# Side-chain changes in a nanobody directed at a bacterial thioredoxin domain

An arginine, the last residue of the target sequence, marked one edge of the largely helical site studied here. The target was a bacterial thioredoxin domain-containing protein, possibly one domain of it, and the binder was a 115-residue nanobody. All structures and effects were obtained by computation, and none was measured experimentally.

Target sequence: MKAPLFELPYLDRDELFKLEDVIGEKVVILTFWVSWCPDCSRDMPKKEQFYKTMRHDNIEMLTINVPGRERDEGEAEKFQDQFLTQPTLKDRGTEVYDLFECESVPTTVVIDLEGNIVGKFGDQDDFVEVIKIVGDYFPAR

Starting nanobody: QVQLQESGGGLVQAGGSLRLSCAASGSTFDVWMITWYRQAPGKQREWVATMFDTGLILYASSVEGRFTLSRDNAKNTVYLQMNSLKPEDTAVYYCNLYKFGEDYWGQGTQVTVSS

Predicted structure:
């Protein structure tokens, strides 16, 4: 199934990310989250560890904060400051969250080099299952 | 091609330790991911730990602090040191290597932890 294309600003700066610009060049990993979610706080450290060690030439790994599901102003920025070195995008309410048919947070989506969604993972999935799928698309070393 | 052999399983009392080995042969030990899984009878296979070629190691929360993954490149062998074993650790343990889009699996080694 083709991933829906989108453009979103970064949470911390006036710059747009366009999914179209990376399709065909990198495998894309998206994590949808909100600041008050205990599962997001529990799961994000492993993703951050992976992000810090992975080869960025082959993977575009980003998070998407979902403001339409946030509870308090400024809390997403505090979460980013505390937990994230990954680039973080700011959804428009729940627009992109809904385009990807997310049912919960955190939701992790993997998009292959052809722009197809090859994995969609909820809070009950281990992050290593995401990494296994991504590994199928890494170039030979 | 790469062939895997797990060893080191056995019967141990709760609180005890075992060291599992996964020996690779047939090619260079140039792999992207080395993973241990386990499977108890009647249950789905469960992820235990993964070592990446970058040196990053991730553990399942059920084993973190008790299990340690390591490798000996000279012997093409990965080790899973299991300490403070519990009856719920009882399972067949499988080694998995990922290289160039291909998975390689061992045959498994039985670990039984008695109370």
């Amino acid at each position: 199934m083709k991933a829906p294309l989108f453009e979103l600003p970064y949470l911390d700066r006036d710059e747009l990310f366009k999914l179209e610009d990376v399709i065909g060049e990198k495998v894309v990993i998206l994590t949808f989250w909100v600041s008050w979610c205990p599962d997001c706080s529990r799961d994000m450290p492993k993703k951050e560890q992976f992000y810090k060690t992975m080869r960025h030439d082959n993977i575009e790994m980003l998070t998407i904060n979902v403001p339409g599901r946030e509870r308090d102003e400024g809390e997403a920025e505090k979460f980013q400051d505390q937990f994230l070195t990954q680039p973080t995008l700011k959804d428009r309410g729940t627009e992109v969250y809904d385009l990807f048919e997310c049912e919960s947070v955190p939701t992790t989506v993997v998009i292959d080099l052809e722009g197809n969604i090859v994995g969609k993972f909820g809070d009950q999935d281990d992050f290593v299952e995401v990494i296994k799928i991504v590994g199928d698309y890494f170039p030979a070393r | 091609q790469v062939q895997l052999q797990e060893s080191g399983g056995g019967l141990v009392q709760a609180g005890g330790s075992l060291r599992l080995s996964c020996a690779a042969s047939g090619s260079t030990f140039d792999v992207w991911m080395i993973t241990w899984y386990r499977q108890a009878p009647g249950k789905q296979r469960e992820w235990v730990a993964t070592m990446f070629d970058t040196g990053l190691i991730l553990y399942a929360s059920s084993v973190e602090g008790r299990f340690t993954l390591s490798r000996d490149n000279a012997k093409n062998t990965v080790y899973l040191q299991m300490n403070s074993l519990k009856p719920e650790d009882t399972a067949v343990y499988y080694c998995n290597l990922y290289k160039f889009g291909e998975d390689y699996w061992g045959q498994g080694t039985q670990v039984t932890v008695s109370s």

Both chains were numbered sequentially, without an antibody numbering scheme. Initially, W32 and M33 of the binder's first variable loop, CDR1, covered target I131. CDR2 lay along the target helix bearing K46, Q49, F50 and T53, and formed a salt bridge with the terminal R141. CDR3 ran from target K132 to R141. Each variant was made from, and compared with, the best design so far, termed the incumbent. All changes were to binder residues.

## 1. M33L and G101N

M33L in CDR1 and G101N in CDR3 were together predicted to stabilize the complex, and both were carried forward. Leucine kept methionine's packing against target I131 and K132, perhaps with less flexibility to lose on binding. Asparagine grazed target D136, where glycine had made no lasting contact. Binder W32 also gained a hydrogen bond to the backbone of target I131, and binder T50 settled against target V128. The contributions of the two changes could not be separated.

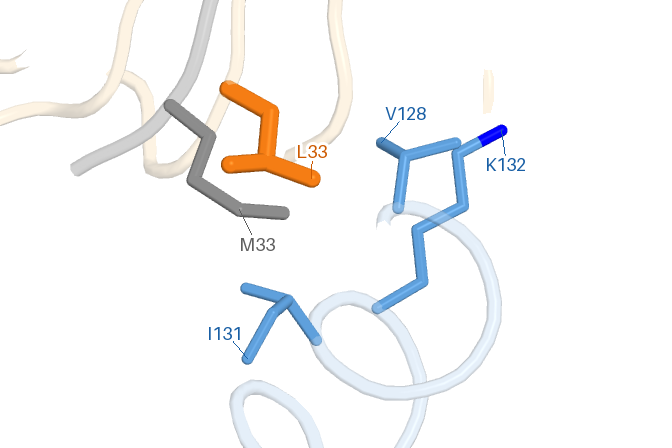
M33L is shown with the old side chain in gray, the new one in orange, and target V128, I131 and K132 in blue. These views use one predicted model apiece and draw its polar contacts as dashes; the text goes by what most predictions agree on, which may be fewer bonds.

## 2. F100M

F100M in CDR3 was predicted to be tolerated, scoring about level with the incumbent, and was not adopted. The phenylalanine had touched target A140 and R141 in the starting design but had no steady partner in the incumbent. Methionine only brushed target D136 and F138, while binder N96 recovered a hydrogen bond to target K132. The aromatic ring therefore seemed dispensable in this background.

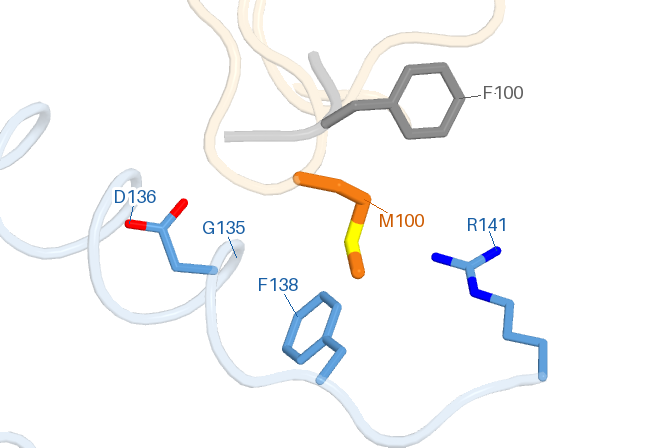
F100M is shown beside target G135, D136, F138 and R141.

## 3. D53F, K99E and F100M

The variant combining D53F in CDR2 with K99E and F100M in CDR3 scored far below the incumbent. None of the replaced residues had held a steady contact in the incumbent, where the initial salt bridge from binder D53 to target R141 was already absent. The variant could not be placed reliably on the target, and the contacts did not explain why.

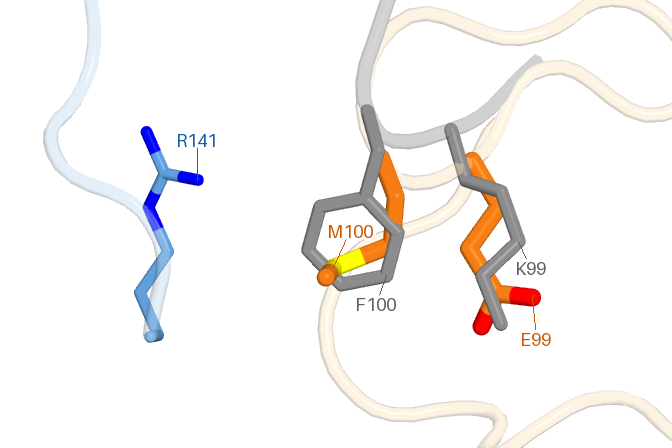
F100M and K99E are shown near target R141, with the variant laid onto the earlier design's pose.

## 4. L33T

L33T was predicted to destabilize the complex severely. The CDR1 leucine had rested on target I131 and K132, and with threonine no dependable binding mode emerged. Threonine is shorter, polar and branched next to the backbone, so it probably could not cover the nonpolar surface that both leucine and methionine had reached.

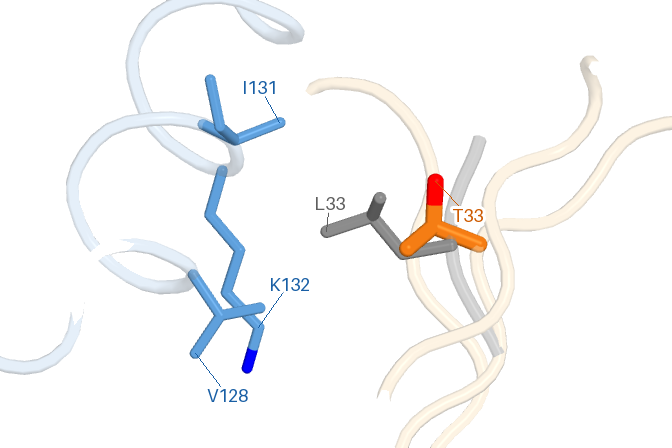
L33T is overlaid on the earlier design's pose, next to target V128, I131 and K132.

## 5. L56T and Y59D

Two CDR2 changes, L56T and Y59D, were predicted to be highly damaging. Leucine had lain across target Q49, F50 and T53, and the tyrosine's backbone had formed a hydrogen bond with target K46. The variant's placement was uncertain. Aspartate could in principle keep a backbone bond, so lost packing or a disturbed loop seemed the likelier cause, although neither change was tested alone.

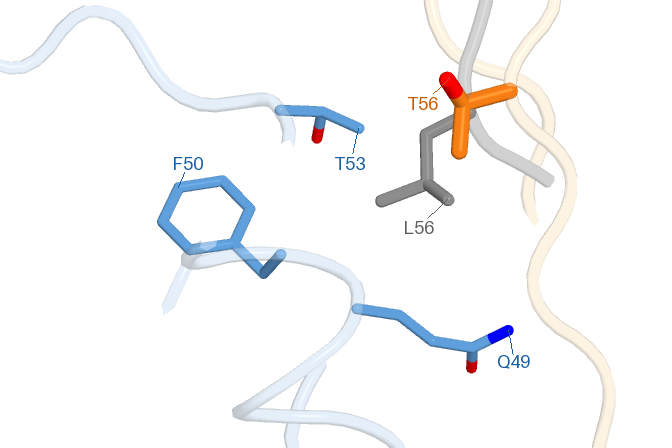
L56T is superimposed on the earlier design's pose, facing target Q49, F50 and T53.

## 6. L56V and D103S

With L56V in CDR2 and D103S in CDR3, the design scored far below the incumbent and had no well-defined position on the target. Valine remained nonpolar but had less reach than leucine toward target Q49, F50 and T53. Serine lacked the charge with which aspartate had formed a salt bridge to target K132. Either loss could have accounted for the result.

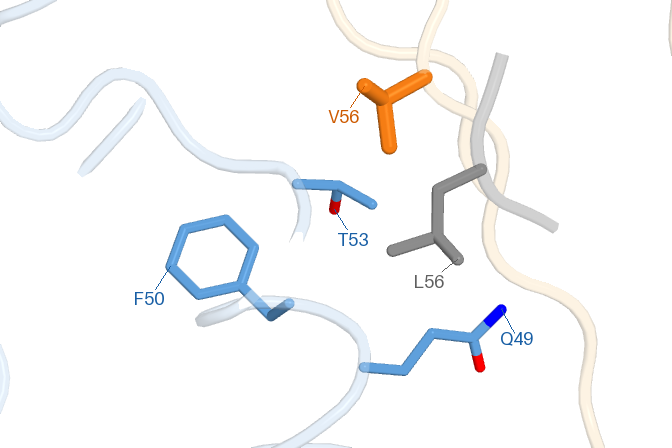
L56V is drawn with target Q49, F50 and T53.

## 7. W32T and N101Y

Pairing W32T in CDR1 with N101Y in CDR3 was predicted to destabilize the complex greatly. Tryptophan had covered target I131 and G135 and donated a hydrogen bond to the I131 backbone, whereas asparagine had only skimmed target D136. No trustworthy arrangement was found for the variant. Removal of the large indole ring was the more obvious explanation, but crowding by tyrosine could not be excluded.

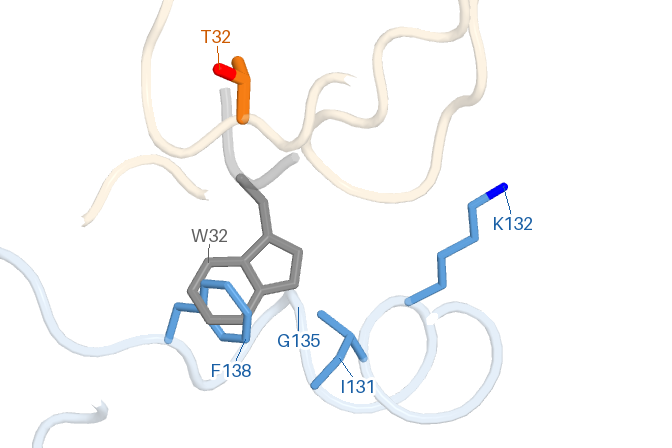
W32T appears alongside target I131, K132, G135 and F138.

## 8. T54S and L56F

T54S and L56F, both in CDR2, scored far below the incumbent, leaving the binding mode unresolved. Threonine had made only marginal contact with target T53, while leucine had fitted against target Q49, F50 and T53. The rigid phenylalanine ring may have been too bulky for that helical surface, though the loss of threonine's methyl group might also have mattered.

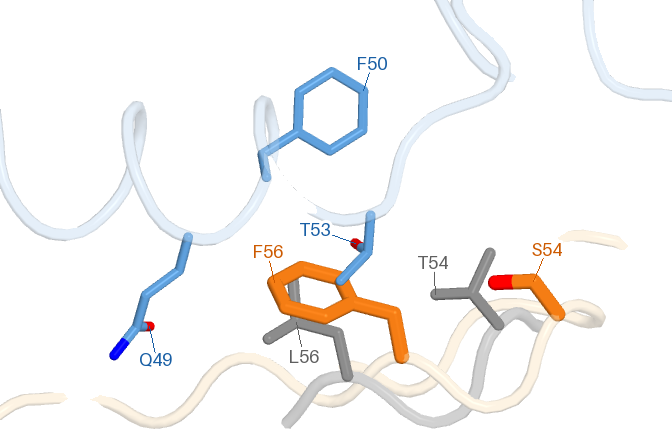
L56F and T54S are shown opposite target Q49, F50 and T53.

## 9. F29A, D30G and D53F

F29A and D30G in CDR1, together with D53F in CDR2, were predicted to be damaging. None of the original residues had consistently touched the target, and the variant's orientation was uncertain, so the contacts offered no explanation. An indirect effect was conceivable, because removing a large side chain and introducing glycine can loosen a loop, here the one presenting binder W32 and L33.

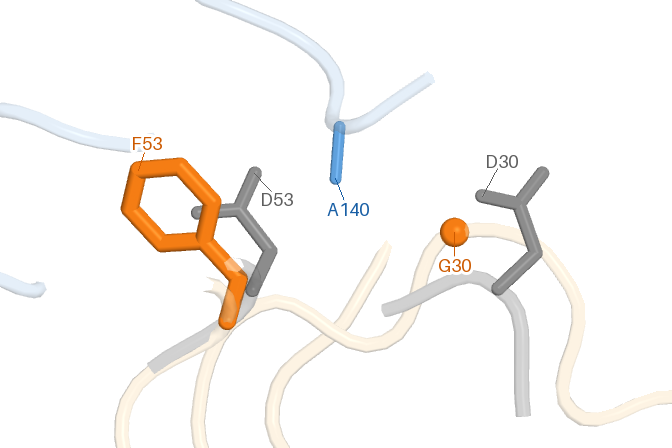
D30G and D53F are drawn with target A140.

## 10. W32Q

On its own, W32Q scored below the incumbent and yielded no reliable model of the complex. Glutamine can donate a hydrogen bond, as tryptophan had to the backbone of target I131, but it has no broad ring to lay over I131 and G135. Because glycine leaves a shallow hollow on a helix surface, this part of the target probably suited a large, flat side chain.

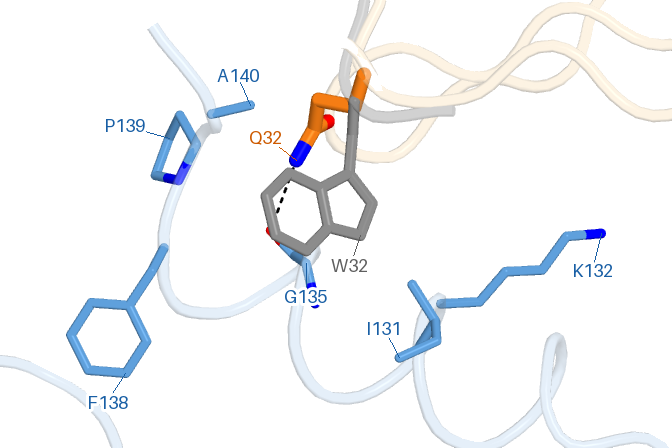
W32Q is shown with target I131, K132, G135 and F138 to A140.

## 11. F52L, D53F and K99E

F52L and D53F in CDR2, with K99E in CDR3, were predicted to be highly advantageous, and this variant became the incumbent. Leucine preserved the packing against target F50 and I131 with less bulk. The other two positions, previously without steady partners, converged on target R141: phenylalanine lay against it and glutamate formed a salt bridge. Arginine suits such a pairing, since its flat, positive end can engage both a ring and a carboxylate.

D53F and K99E had also been present in variant 3, where they accompanied F100M instead of F52L. Their value thus appeared to depend on context, and no single change could be credited.

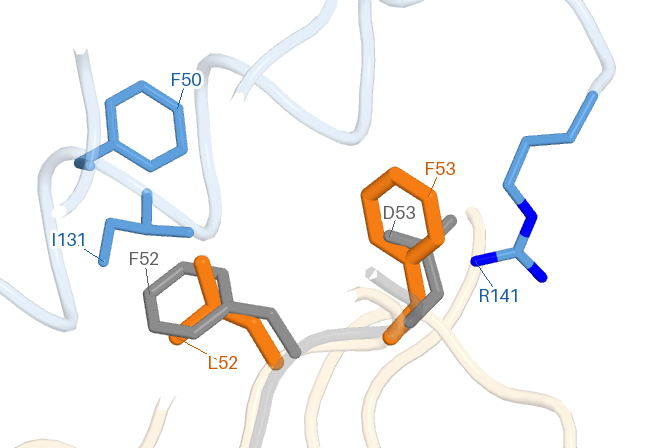
F52L and D53F are shown with target F50, I131 and R141.

## 12. D30G, F53N and E99L

D30G, F53N and E99L, one in each CDR, were predicted to destabilize the complex markedly. All three original residues had met target R141, the aspartate lightly, the phenylalanine by packing and the glutamate through its salt bridge. None of the replacements kept a steady target contact. This supported a role for the group surrounding the arginine, without ranking its members.

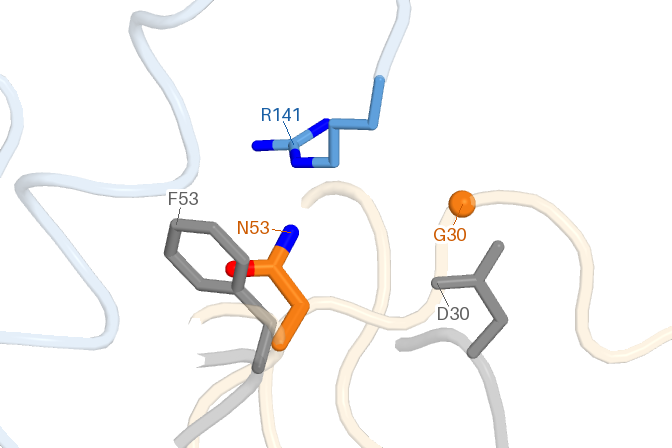
F53N and D30G appear beside target R141.

## 13. W32F

The conservative CDR1 change W32F scored below the incumbent. Phenylalanine still covered target I131 and G135 but no longer reached V134 or F138, and, lacking a ring nitrogen, it could not bond to the I131 backbone. New contacts between binder F53 and target F138, and between binder S61 and target K46, did not compensate. Taken with W32Q, this suggested that the position used both tryptophan's size and its hydrogen-bond donor.

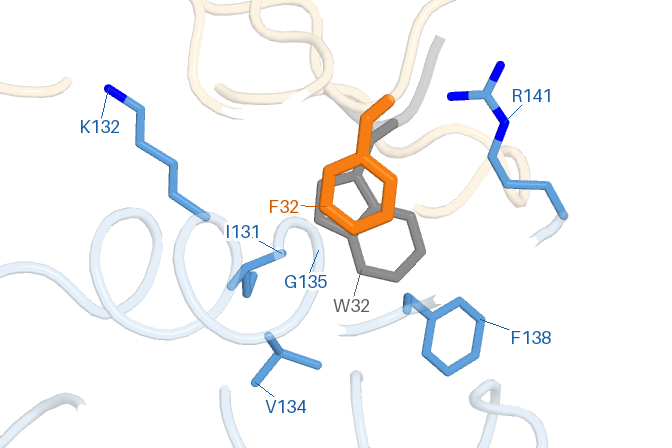
W32F is drawn among target I131, K132, V134, G135, F138 and R141.

## 14. F29S, F100L and N101S

F29S in CDR1, with F100L and N101S in CDR3, was predicted to be severely damaging. Locally, little altered: binder position 29 still lacked a steady partner, leucine grazed target D136 but no longer F138, and binder S101 kept the backbone hydrogen bond to D136 while adding another. However, binder F53 and E99 both lost hold of target R141. F53 met target F138 instead, and binder D30 rested against the arginine. The penalty may therefore have arisen from rearrangement of residues that had not themselves been changed.

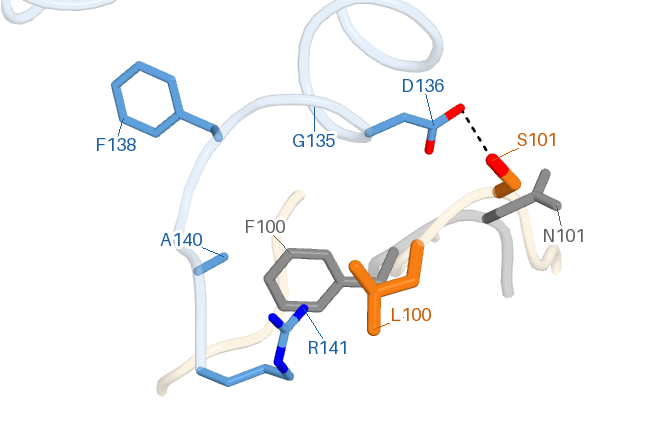
F100L and N101S are shown near target G135, D136, F138, A140 and R141.

## 15. D30Y, L56I and N101Y

The variant carrying D30Y, L56I and N101Y scored far below the incumbent and could not be positioned with confidence. Previously, the CDR1 aspartate had brushed target R141, the CDR2 leucine had leaned on target Q49, and the CDR3 asparagine had made a backbone hydrogen bond to target D136. The tyrosines might have crowded the target's terminal region, or isoleucine's different branching might have fitted the helix poorly.

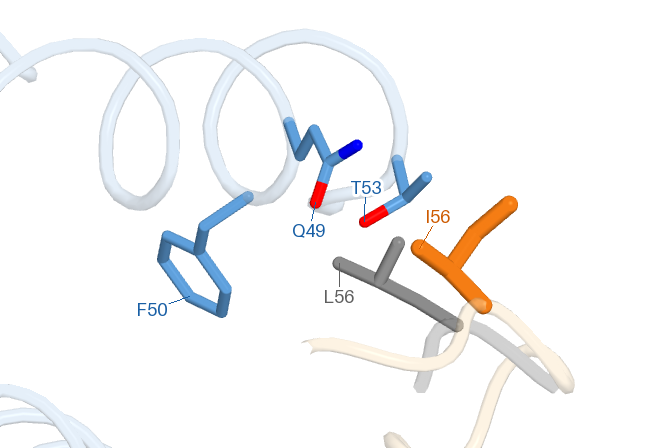
L56I is shown against target Q49, F50 and T53.

## 16. V31M, T35H and F53H

V31M and T35H in CDR1, combined with F53H in CDR2, were predicted to destabilize the complex strongly. Valine and threonine had lightly touched target R141 and V128, respectively, and phenylalanine had packed against R141. Larger side chains may not have fitted at the first two positions, and histidine offered a smaller, more polar ring at the third. Without a credible model of the bound variant, these explanations remained tentative.

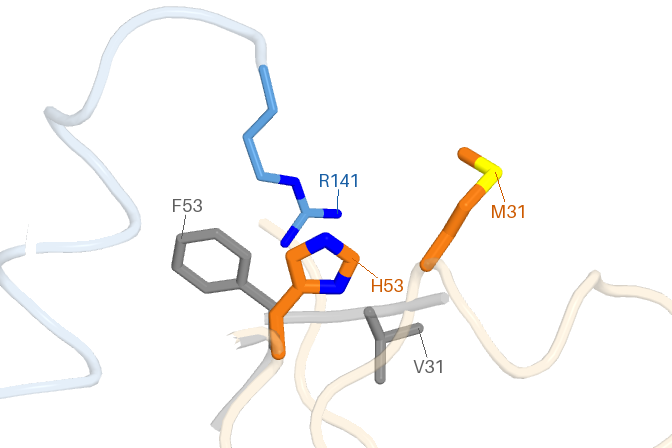
F53H and V31M are laid onto the earlier design's pose, beside target R141.

## 17. L33D, T54Q and D103Y

Together, L33D, T54Q and D103Y were predicted to be very damaging, and no clear binding mode remained. L33D put a charge where CDR1 had offered nonpolar packing to target I131 and K132, while D103Y removed the CDR3 salt bridge to K132. Both seemed likelier causes than T54Q in CDR2, where threonine had scarcely reached target T53, although the effects were not isolated.

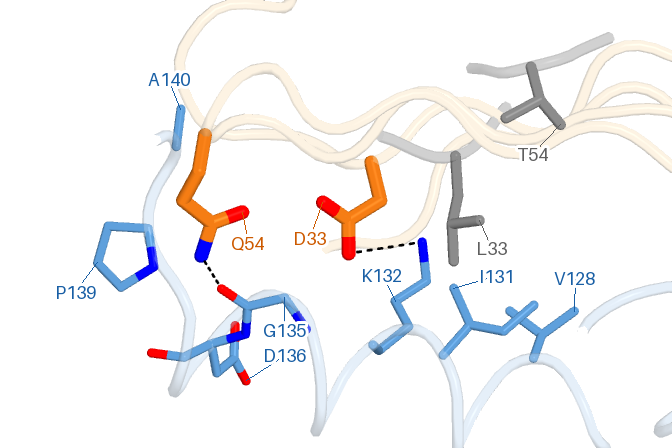
L33D and T54Q are drawn with target residues including V128, I131, K132, G135 and D136.

## 18. T50L

T50L in CDR2 was predicted to be advantageous and was retained. Threonine had rested on target V128, whereas the longer, wholly nonpolar leucine reached target I131. Binder W32 gained packing against target M54, and binder T54 formed a hydrogen bond with target T53. In exchange, binder L52 released target I131 and framework W47 released target D136. Leucine probably filled the hydrophobic centre more completely, allowing its neighbours to resettle.

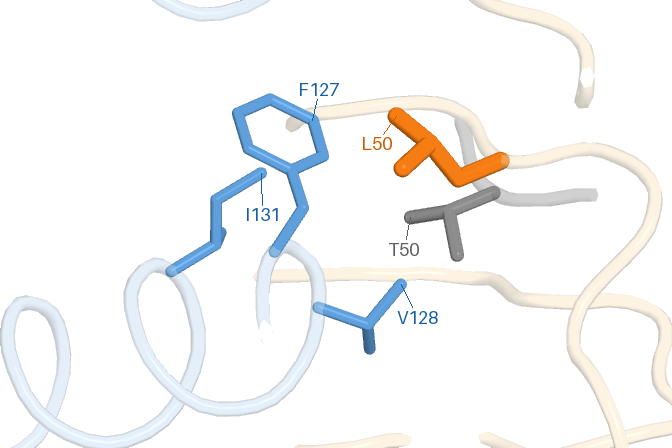
T50L is shown next to target F127, V128 and I131.

## The final design and the preferences of the site

Variant 18 was the best design overall. It carried M33L, T50L, F52L, D53F, K99E and G101N, scored far above the starting nanobody, and had a confidently predicted interface.

Final nanobody: QVQLQESGGGLVQAGGSLRLSCAASGSTFDVWLITWYRQAPGKQREWVALMLFTGLILYASSVEGRFTLSRDNAKNTVYLQMNSLKPEDTAVYYCNLYEFNEDYWGQGTQVTVSS

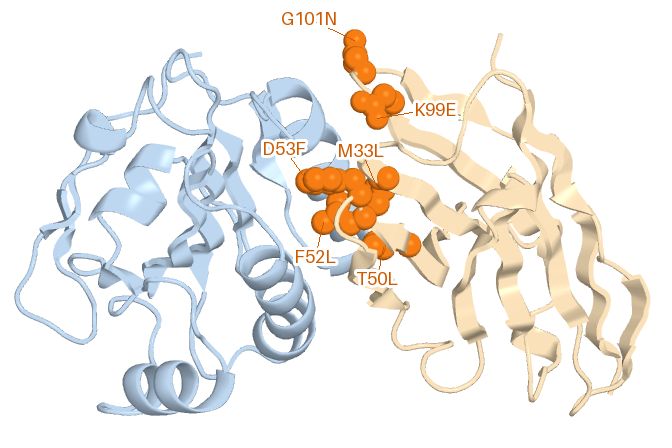
The whole final complex is shown with the target in pale blue, the binder in pale orange, and side chains that differ from the start as orange spheres.

The predictions favored a hydrophobic centre over target I131 and F50, built from tryptophan at binder position 32 and leucines at 33, 50 and 52. Single changes supported W32, L33 and L50 most directly. Beside this centre, binder L56 and L58 lined the helix around target Q49, and framework W47 met target K46 and V128. At the rim, the favored designs answered positive charges with acids, pairing binder D103 with target K132 and binder E99 with target R141, which also received the ring of binder F53. Binder Y98 and the backbone of N101 supplied hydrogen bonds to target D136.

The predictions argued against a smaller side chain at binder position 32 or a polar one at 33. Less conclusively, because the changes came in combination, they disfavored replacing binder L56, removing the acid at 103, placing tyrosine at 101, or disturbing the ring and carboxylate that held the target's terminal arginine.